# Designing a minibinder against YbeY

The target, endoribonuclease YbeY from a Gammaproteobacteria bacterium: MKIAAEIQFASSSQDLPSESDIEDWIRETLCEGGRDRAELTIRVVDEEEITSLNSRYRHCNSPTDVLAFPHQLPGEIETDLLGDVVVCAGVVNEQAIKYQVDRQAHWARIIAHGILHLLGFDHEQPQSTLVMETAESAILSRLGLRHPELHGHAS

The starting design, a 68-residue minibinder: EEIDEEIEELIKFLYIRLDGGFFSRQARKILEFFERHRNDEGNREIALKILESFVKAYENNRFVVYAR

Predicted starting complex, target first:
């Protein structure tokens, strides 16, 4: 397995996952996606930067939790590059508190979700949504994490 | 020549705009491809078209993006 992941911490938040945790989440997600070779960037940002990206590329003038940018390289360039995932620390941390989800589980799901988009997963139809959520559930379960939206609320 | 000047302007754009930021890996792959084919006159125009297409997509906010 050859994974080249660049993790960029560009956030002032004090509540960030460790680089090693993010690397574990990347590895498990790529394994679920059937990839043993990949290059990608995970960029962790604050609300100003992700709002700017969301406005430019999705025409939404608000922050969001994650944006995924698949690579745009033409077929002439043979590569293992998947693309870039941008995650907003403040939004993800706020969501974990608001929905009473374990912080590590929520971060892992958000980052896995972004990487799955780079791998070609979508949720535009009920069937593709089920496939994507099933993958997310499997990834988190192998990491020993539970997320209420995927595994139900455990007592 | 004229193609070489245009290529240099696009390479400068990539270094200035994308160095060290996200998207930088894509930019780096394009630059590596160009350097590998720099001396192959048959592929120089292809390399220029790849550079132009990427810069144009970046400038016009045309990168594909997904959200949750």
């Amino acid at each position: 397995m050859k994974i080249a992941a660049e993790i960029q911490f560009a956030s002032s938040s004090q509540d960030l996952p460790s680089e090693s945790d993010i690397e574990d989440w990347i590895r498990e997600t790529l394994c679920e996606g059937g990839r043993d070779r990949a290059e990608l960037t995970i960029r962790v940002v604050d609300e100003e930067e992700i709002t700017s990206l969301n406005s430019r590329y999705r025409h939404c003038n608000s922050p969001t939790d994650v944006l995924a940018f698949p690579h745009q390289l033409p077929g002439e360039i043979e590569t293992d590059l998947l693309g870039d995932v941008v995650v907003c620390a403040g939004v993800v941390n706020e969501q974990a508190i608001k929905y009473q989800v374990d912080r590590q589980a929520h971060w892992a799901r958000i980052i896995a979700h972004g990487i799955l988009h780079l791998l070609g997963f979508d949720h535009e139809q009920p069937q593709s949504t089920l496939v994507m959520e099933t993958a997310e559930s499997a990834i988190l379960s192998r990491l020993g994490l539970r997320h209420p939206e995927l595994h139900g609320h455990a007592s | 020549e004229e193609i070489d000047e245009e290529i240099e302007e696009l390479i400068k754009f990539l270094y200035i705009r994308l160095d060290g930021g996200f998207f930088s890996r894509q930019a780096r792959k394009i630059l590596e491809f160009f350097e590998r084919h720099r001396n192959d006159e048959g592929n120089r125009e292809i390399a220029l078209k790849i550079l132009e297409s990427f810069v144009k997509a970046y400038e016009n906010n045309r990168f594909v993006v997904y959200a949750r």

The site centres on a target strand running from Val66 to Pro70. To one side lie Leu53, Arg56, Tyr57 and Arg58; nearby are Asp65, His113, His117 and His123. A target loop presents Gln72, Leu73, Pro74, Glu76 and Ile77. The binder meets this surface with its second and third helices, the loop before helix 2 and an extended C-terminal tail.

All structures here are predicted, and every binding outcome is computed from them rather than measured. Each round makes replacements in the template, the best design so far, and is compared with it.

## The loop before helix 2 and its surroundings

Round 1. What happens with F22V in the loop before helix 2 and N61A at the start of the tail?

Prediction: Computed binding goes up sharply, and this design becomes the template. Binder Val22 keeps the target's Arg43, Asp84 and Val86 within reach but gives up Leu53 and Phe69. Binder Ala61 still rests against target Arg56 and Tyr57, without asparagine's hydrogen bond to Arg56, which now bonds to the backbone of binder Tyr58. Smaller side chains may let the binder settle better, though neither replacement can be credited alone.

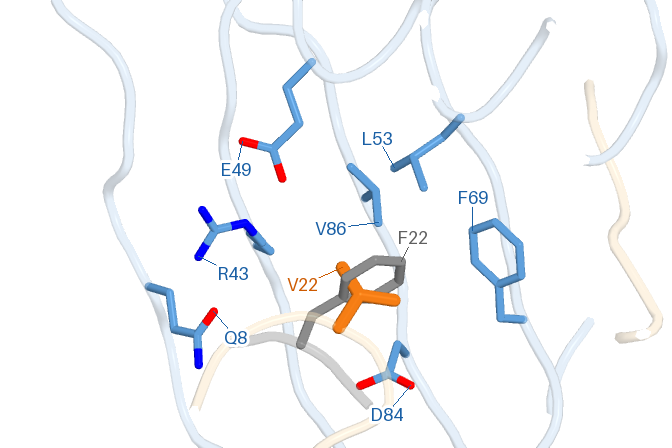
F22V near target Arg43, Asp84 and Val86, with the old side chain gray, the new one orange and target residues blue. These views use one predicted model apiece and draw its polar contacts as dashes; only those that persist from model to model count as bonds in the text.

Round 2. How does helix 2 respond to I30F and F33K?

Prediction: The pair is predicted to diminish binding greatly. Binder Phe30 adds target Gln72 to its contact with Leu73. Binder Lys33 keeps target Ile77 and bonds to the backbone of Glu78, but leaves Glu76. A flexible, charged chain may cover this loop less well than a ring.

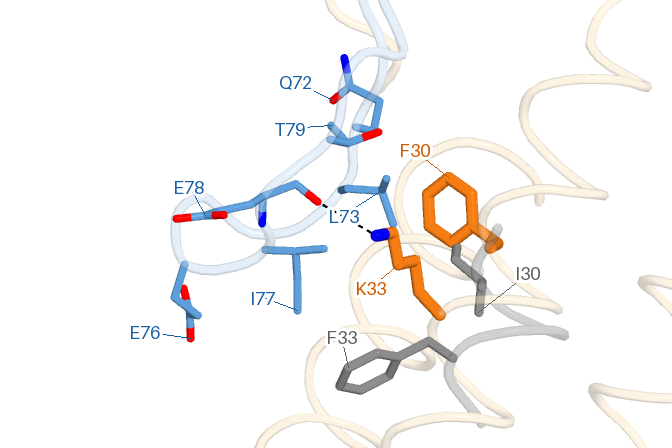
F33K and I30F beside target Gln72, Leu73, Glu76, Ile77 and Glu78.

Round 3. What if threonine enters both the loop and the tail, through V22T and F63T?

Prediction: Predicted affinity falls steeply. Binder Thr22 trades target Arg43 for Phe69, while binder Thr63 keeps Tyr57, reaches Phe69 and hydrogen-bonds to Gln72. Both put hydroxyls beside nonpolar surface, where shedding water may cost more than the new bond repays.

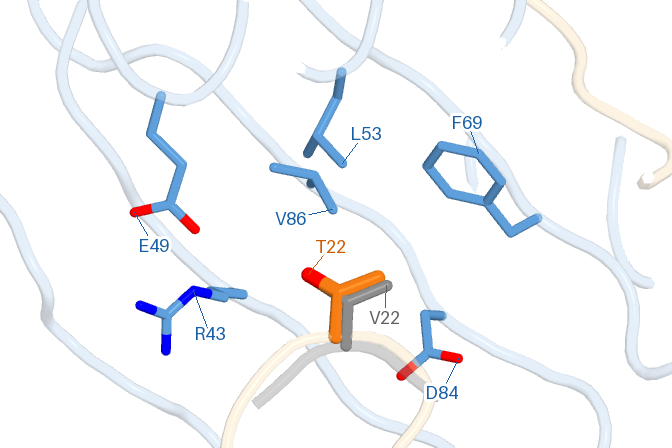
V22T among target Arg43, Phe69, Asp84 and Val86.

Round 4. Can the same two segments take aromatic rings, with V22Y and V65F?

Prediction: This is expected to be a far weaker binder. The model cannot place it reliably, so its contacts are unknown. Binder Val65 had been nestled among target Tyr57, Arg58, Leu67 and Phe69, where a ring may not fit. The starting design did accommodate phenylalanine at 22.

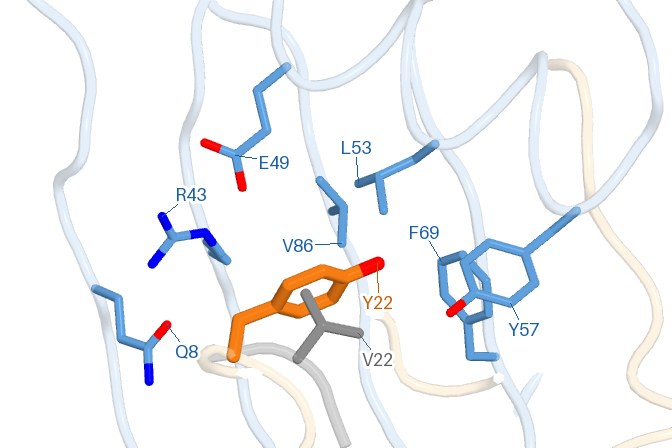
V22Y with target Arg43, Leu53, Phe69 and Val86.

Round 5. What follows from F23Y in the loop and Y58Q in helix 3?

Prediction: The design is predicted to bind more weakly. Binder Tyr23 lies against target Tyr57 and Phe69 as phenylalanine did, and both edited positions keep their backbone hydrogen bonds. Binder Phe63 loses target Tyr57, but the contacts offer no clear explanation.

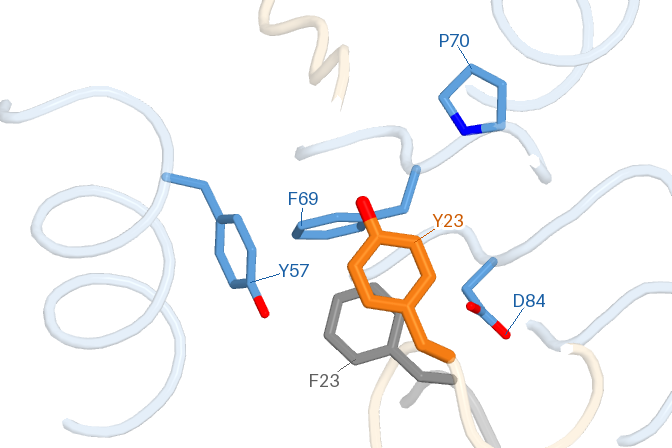
F23Y beside target Tyr57, Phe69 and Asp84.

Round 6. And F23K, paired with I50F in helix 3?

Prediction: Computed binding goes down a long way. Binder Lys23 retains target Phe69 but loses Tyr57 and the backbone bond to Asp84. Binder Phe50 adds target Glu76 to Pro74. Placing a charge against the target's aromatic patch is the likelier problem.

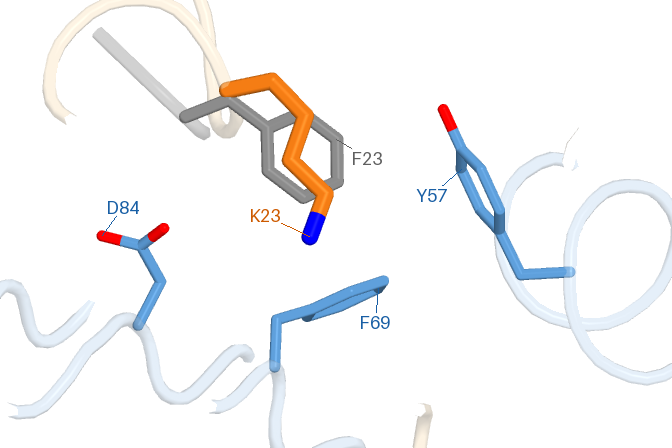
F23K with target Tyr57, Phe69 and Asp84.

## The tail and helix 2

Round 7. What do Y58M in helix 3 and V64I in the tail do?

Prediction: Predicted affinity is about level, and the template stays. Binder Met58 keeps the bond to target Arg56, which uses the binder's backbone and needs no particular side chain. Binder Ile64 holds target Pro70 and Gln72, adding a backbone bond to Gln72 without evident benefit.

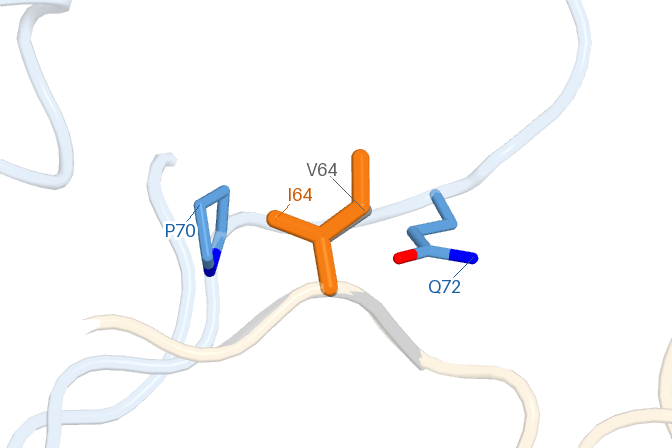
V64I beside target Pro70 and Gln72.

Round 8. How does the tail's tip take A67H and R68K?

Prediction: These replacements are predicted to diminish binding severely. Binder Ala67 had touched target Arg58 and bonded through its backbone to His117; binder His67 finds no lasting partner. Binder Lys68 leaves arginine's salt bridge with target Asp65 and ends up against Tyr99. The bulkier histidine may push the tip out of place.

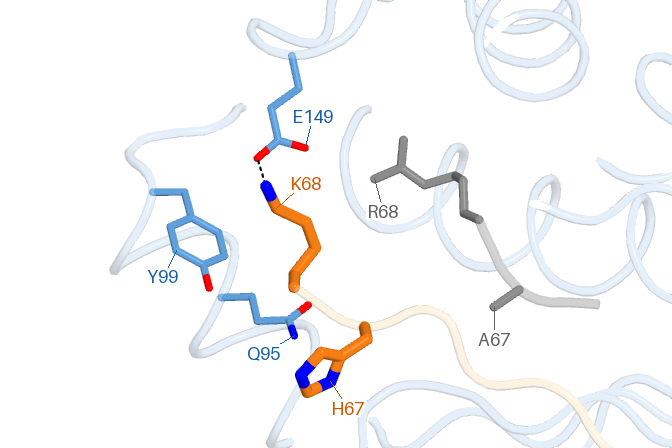
R68K and A67H near target Gln95, Tyr99 and Glu149, with the old binder laid onto the new pose.

Round 9. What comes of R25Y in helix 2 with V65E in the tail?

Prediction: The design is predicted to bind much more weakly. Binder Tyr25 hydrogen-bonds to target Glu39 but cannot reproduce arginine's salt bridges to Glu6 and Glu39. Binder Glu65 loses target Leu67 and brings charge into a largely nonpolar pocket. Either could be costly.

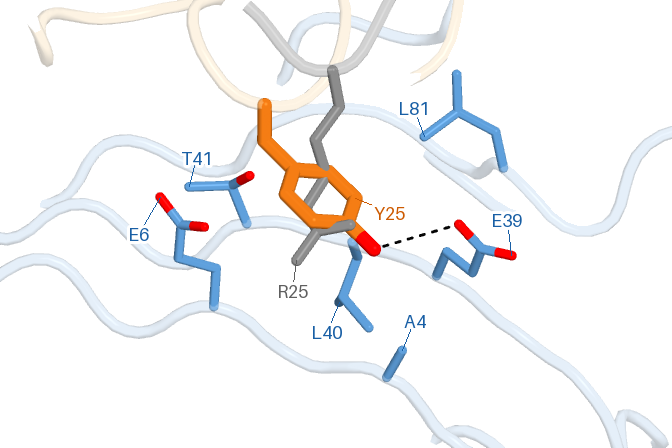
R25Y facing target Glu6, Glu39 and Leu81.

Round 10. What about Q26I in helix 2 and Y66E in the tail?

Prediction: Predicted affinity falls markedly. Binder Ile26 gains target Leu73 but loses Leu81, and its side chain cannot donate glutamine's hydrogen bond to the Gln72 backbone. Binder Glu66 keeps its backbone pairing with target Ala68 but no longer covers Pro70. Both the polar bond and the ring may matter.

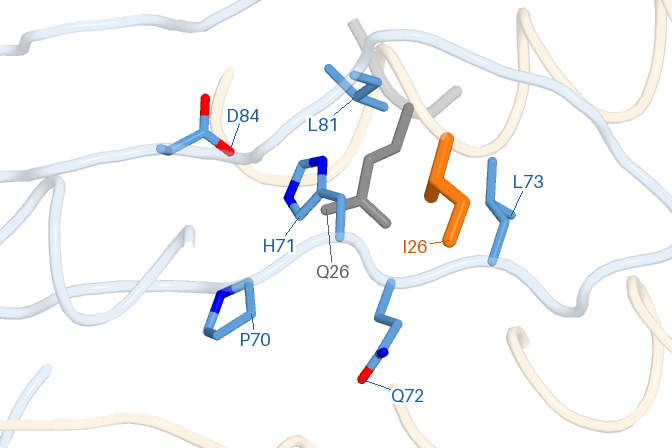
Q26I among target His71, Gln72, Leu73 and Leu81.

Round 11. What if those positions receive Q26N and Y66F instead?

Prediction: Computed binding is essentially unchanged, so the template remains. Binder Asn26 preserves the bond to the target's Gln72 backbone, and binder Phe66 keeps Ala68, Pro70 and His117. Alongside round 10, this suggests that an amide and a ring suit these positions, with tyrosine's hydroxyl dispensable.

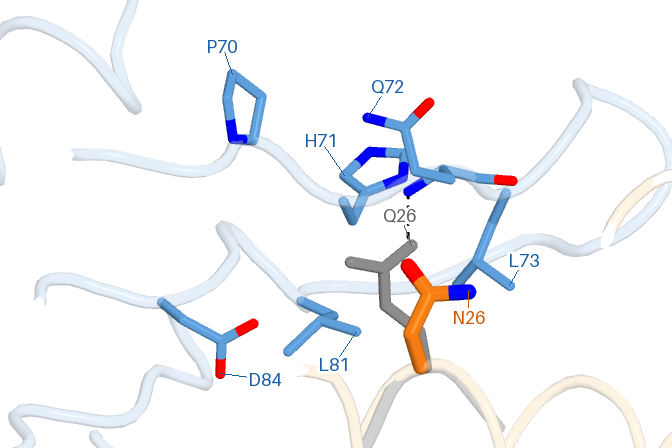
Q26N with target His71, Gln72 and Leu73.

Round 12. How does the tail fare with V65D and R68H?

Prediction: A much weaker binder is expected. Binder Asp65 forms a salt bridge with target Arg58 but abandons Tyr57, Leu67 and Phe69. Binder His68 leaves the target's Asp65 and His113 and only grazes Arg109. The new charge pair apparently cannot compensate for the lost packing.

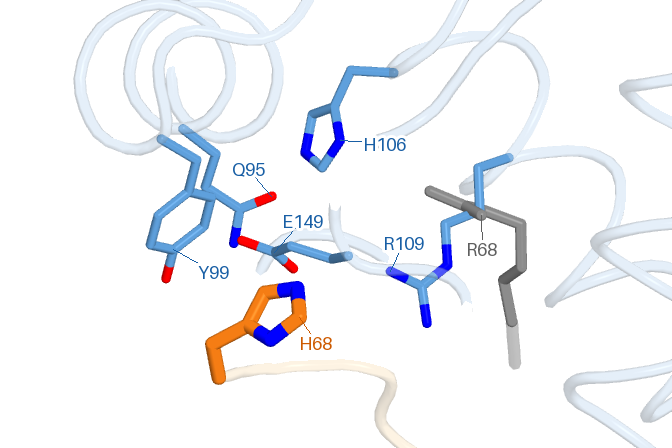
R68H near target Tyr99, His106 and Arg109, with the old binder laid onto the new pose.

Round 13. Can aliphatic side chains stand in for rings, through F33L in helix 2 and F63I in the tail?

Prediction: Computed binding goes down. Binder Leu33 contacts target Leu73 instead of Glu76 and Ile77. Binder Ile63 keeps target Tyr57 but shifts from Gln72 toward Arg58 and Leu67. Since both remain hydrophobic, shape may matter here as well as greasiness.

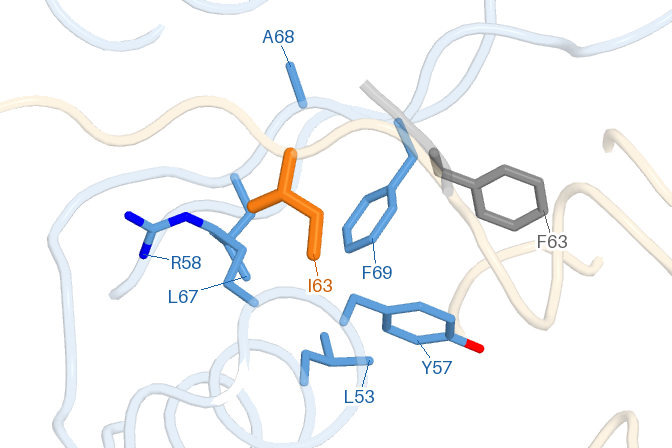
F63I near target Tyr57, Arg58 and Leu67, with the old binder laid onto the new pose.

## The tail and the helices from end to end

Round 14. What is the effect of A61V and V64I, both in the tail?

Prediction: The design is predicted to bind more weakly. Binder Val61 touches target Arg56 and Tyr57 just as alanine did, and Ile64 behaves as in round 7. Because V64I was tolerated there, suspicion falls on the branched valine, although the contacts reveal no cause.

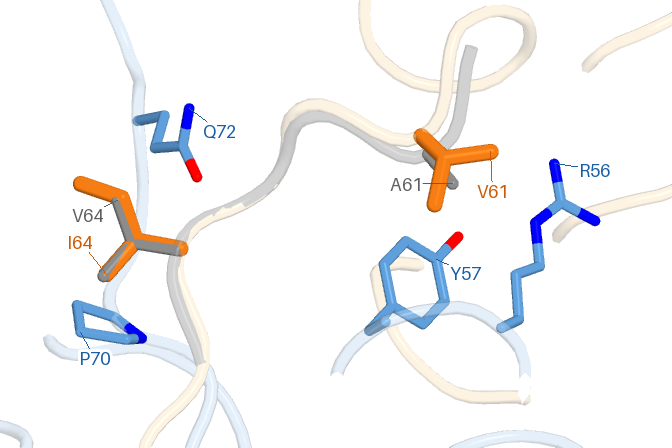
V64I and A61V with target Arg56, Tyr57, Pro70 and Gln72.

Round 15. What happens when R25K in helix 2 accompanies A67H in the tail?

Prediction: Predicted affinity falls drastically, and no trustworthy binding arrangement emerges. Lysine retains the charge that suited target Glu6 and Glu39, whereas binder His67 also featured in the decline of round 8. That points tentatively to the histidine.

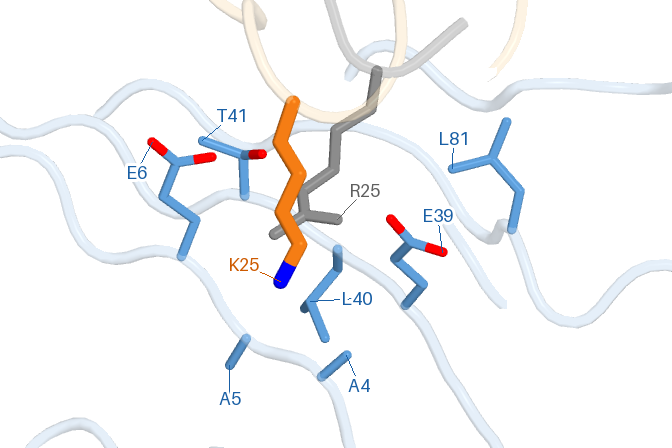
R25K near target Glu6, Glu39 and Leu81.

Round 16. What do F33Y in helix 2 and R68N at the tail's tip bring?

Prediction: Together they are predicted to boost binding, and this design becomes the template. Binder Tyr33 keeps a ring against target Glu76 and Ile77. Binder Asn68 gives up the salt bridge and contacts with target Val66 and Ile110, but hydrogen-bonds to Asp65 and His113. It also removes a positive charge near target Arg109. Relieving that repulsion while staying anchored may help, though Tyr33 could contribute too.

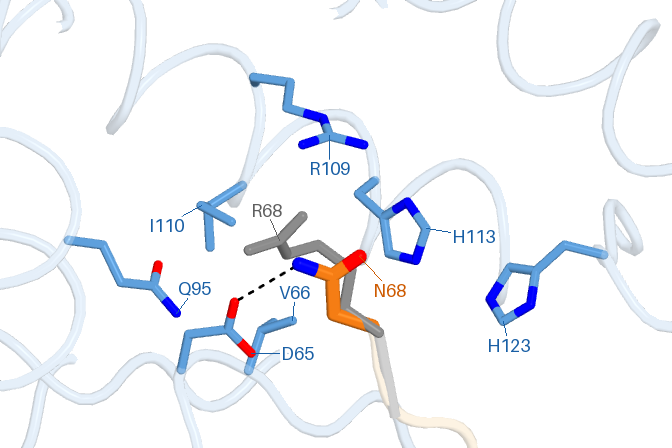
R68N among target Asp65, Arg109 and His113.

Round 17. How does the template respond to I50F in helix 3 and V64R in the tail?

Prediction: Computed binding holds roughly steady, and the template is kept. Binder Phe50 adds target Ile77 to Pro74 and Glu76. Binder Arg64 trades target Pro70 for hydrogen bonds with the His71 backbone and Gln72. This tolerance suggests that F23K was the main liability in round 6.

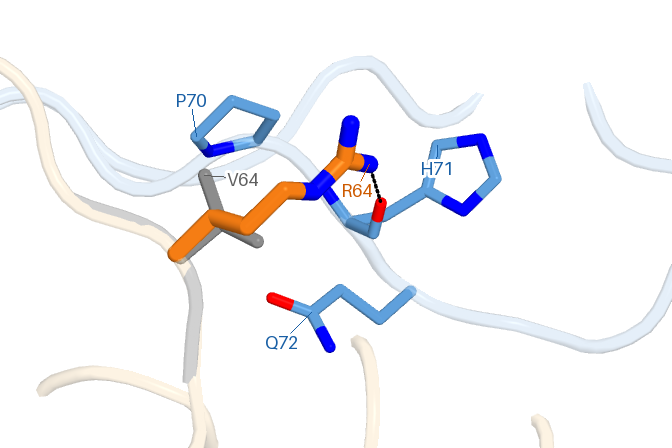
V64R beside target Pro70, His71 and Gln72.

Round 18. What results from I30L in helix 2 and A67G in the tail?

Prediction: The design is expected to be a far weaker binder. Binder Leu30 still meets target Leu73. Binder Gly67 keeps the backbone bonds to target His117 and His123 but loses Arg58, and may make the tail too flexible. Binder Ile46 and Ile50 also lose target Glu76, so the change in helix 2 may share responsibility.

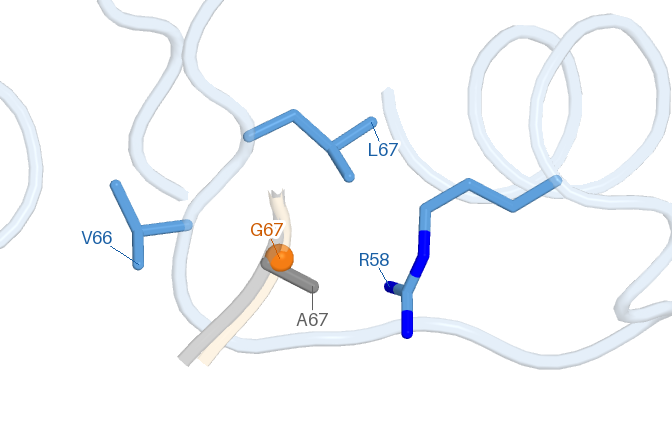
A67G near target Arg58, Val66 and Leu67.

## What YbeY wants from a binder

The best design overall comes from round 16 and carries F22V, F33Y, N61A and R68N. Its interface is modelled with confidence, and it is predicted to bind far more tightly than the starting design.

Its sequence: EEIDEEIEELIKFLYIRLDGGVFSRQARKILEYFERHRNDEGNREIALKILESFVKAYENARFVVYAN

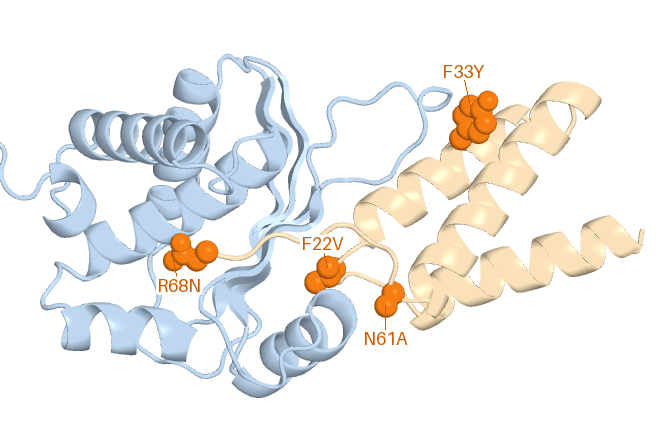
The whole final complex, with the target pale blue, the binder pale orange and side chains that differ from the start shown as orange spheres.

Because replacements came in pairs, preferences at single positions remain inferences. In the binder's tail, the predictions favor alanine at 61, phenylalanine at 63, and valine at 65 against target Tyr57, Leu67 and Phe69. They favor a ring at binder 66 over target Pro70, with the backbone paired to Ala68. At the tip, they favor binder Ala67 and an Asn68 that bonds to target Asp65 and His113.

In the binder's loop, they favor valine at 22 and phenylalanine at 23 beside target Phe69. Along helix 2, they favor arginine at 25 for target Glu6 and Glu39, an amide at 26 for the Gln72 backbone, isoleucine at 30 for Leu73, and a ring at 33 for Glu76 and Ile77. Binder positions 50, 58 and 64 appear more forgiving.

The predictions argue against charge at binder 23, acids or a bulky ring at 65, histidine or glycine at 67, and loss of the rings at 33, 63 and 66. New hydrogen bonds and salt bridges seldom raise predicted affinity when they come at the expense of close nonpolar packing.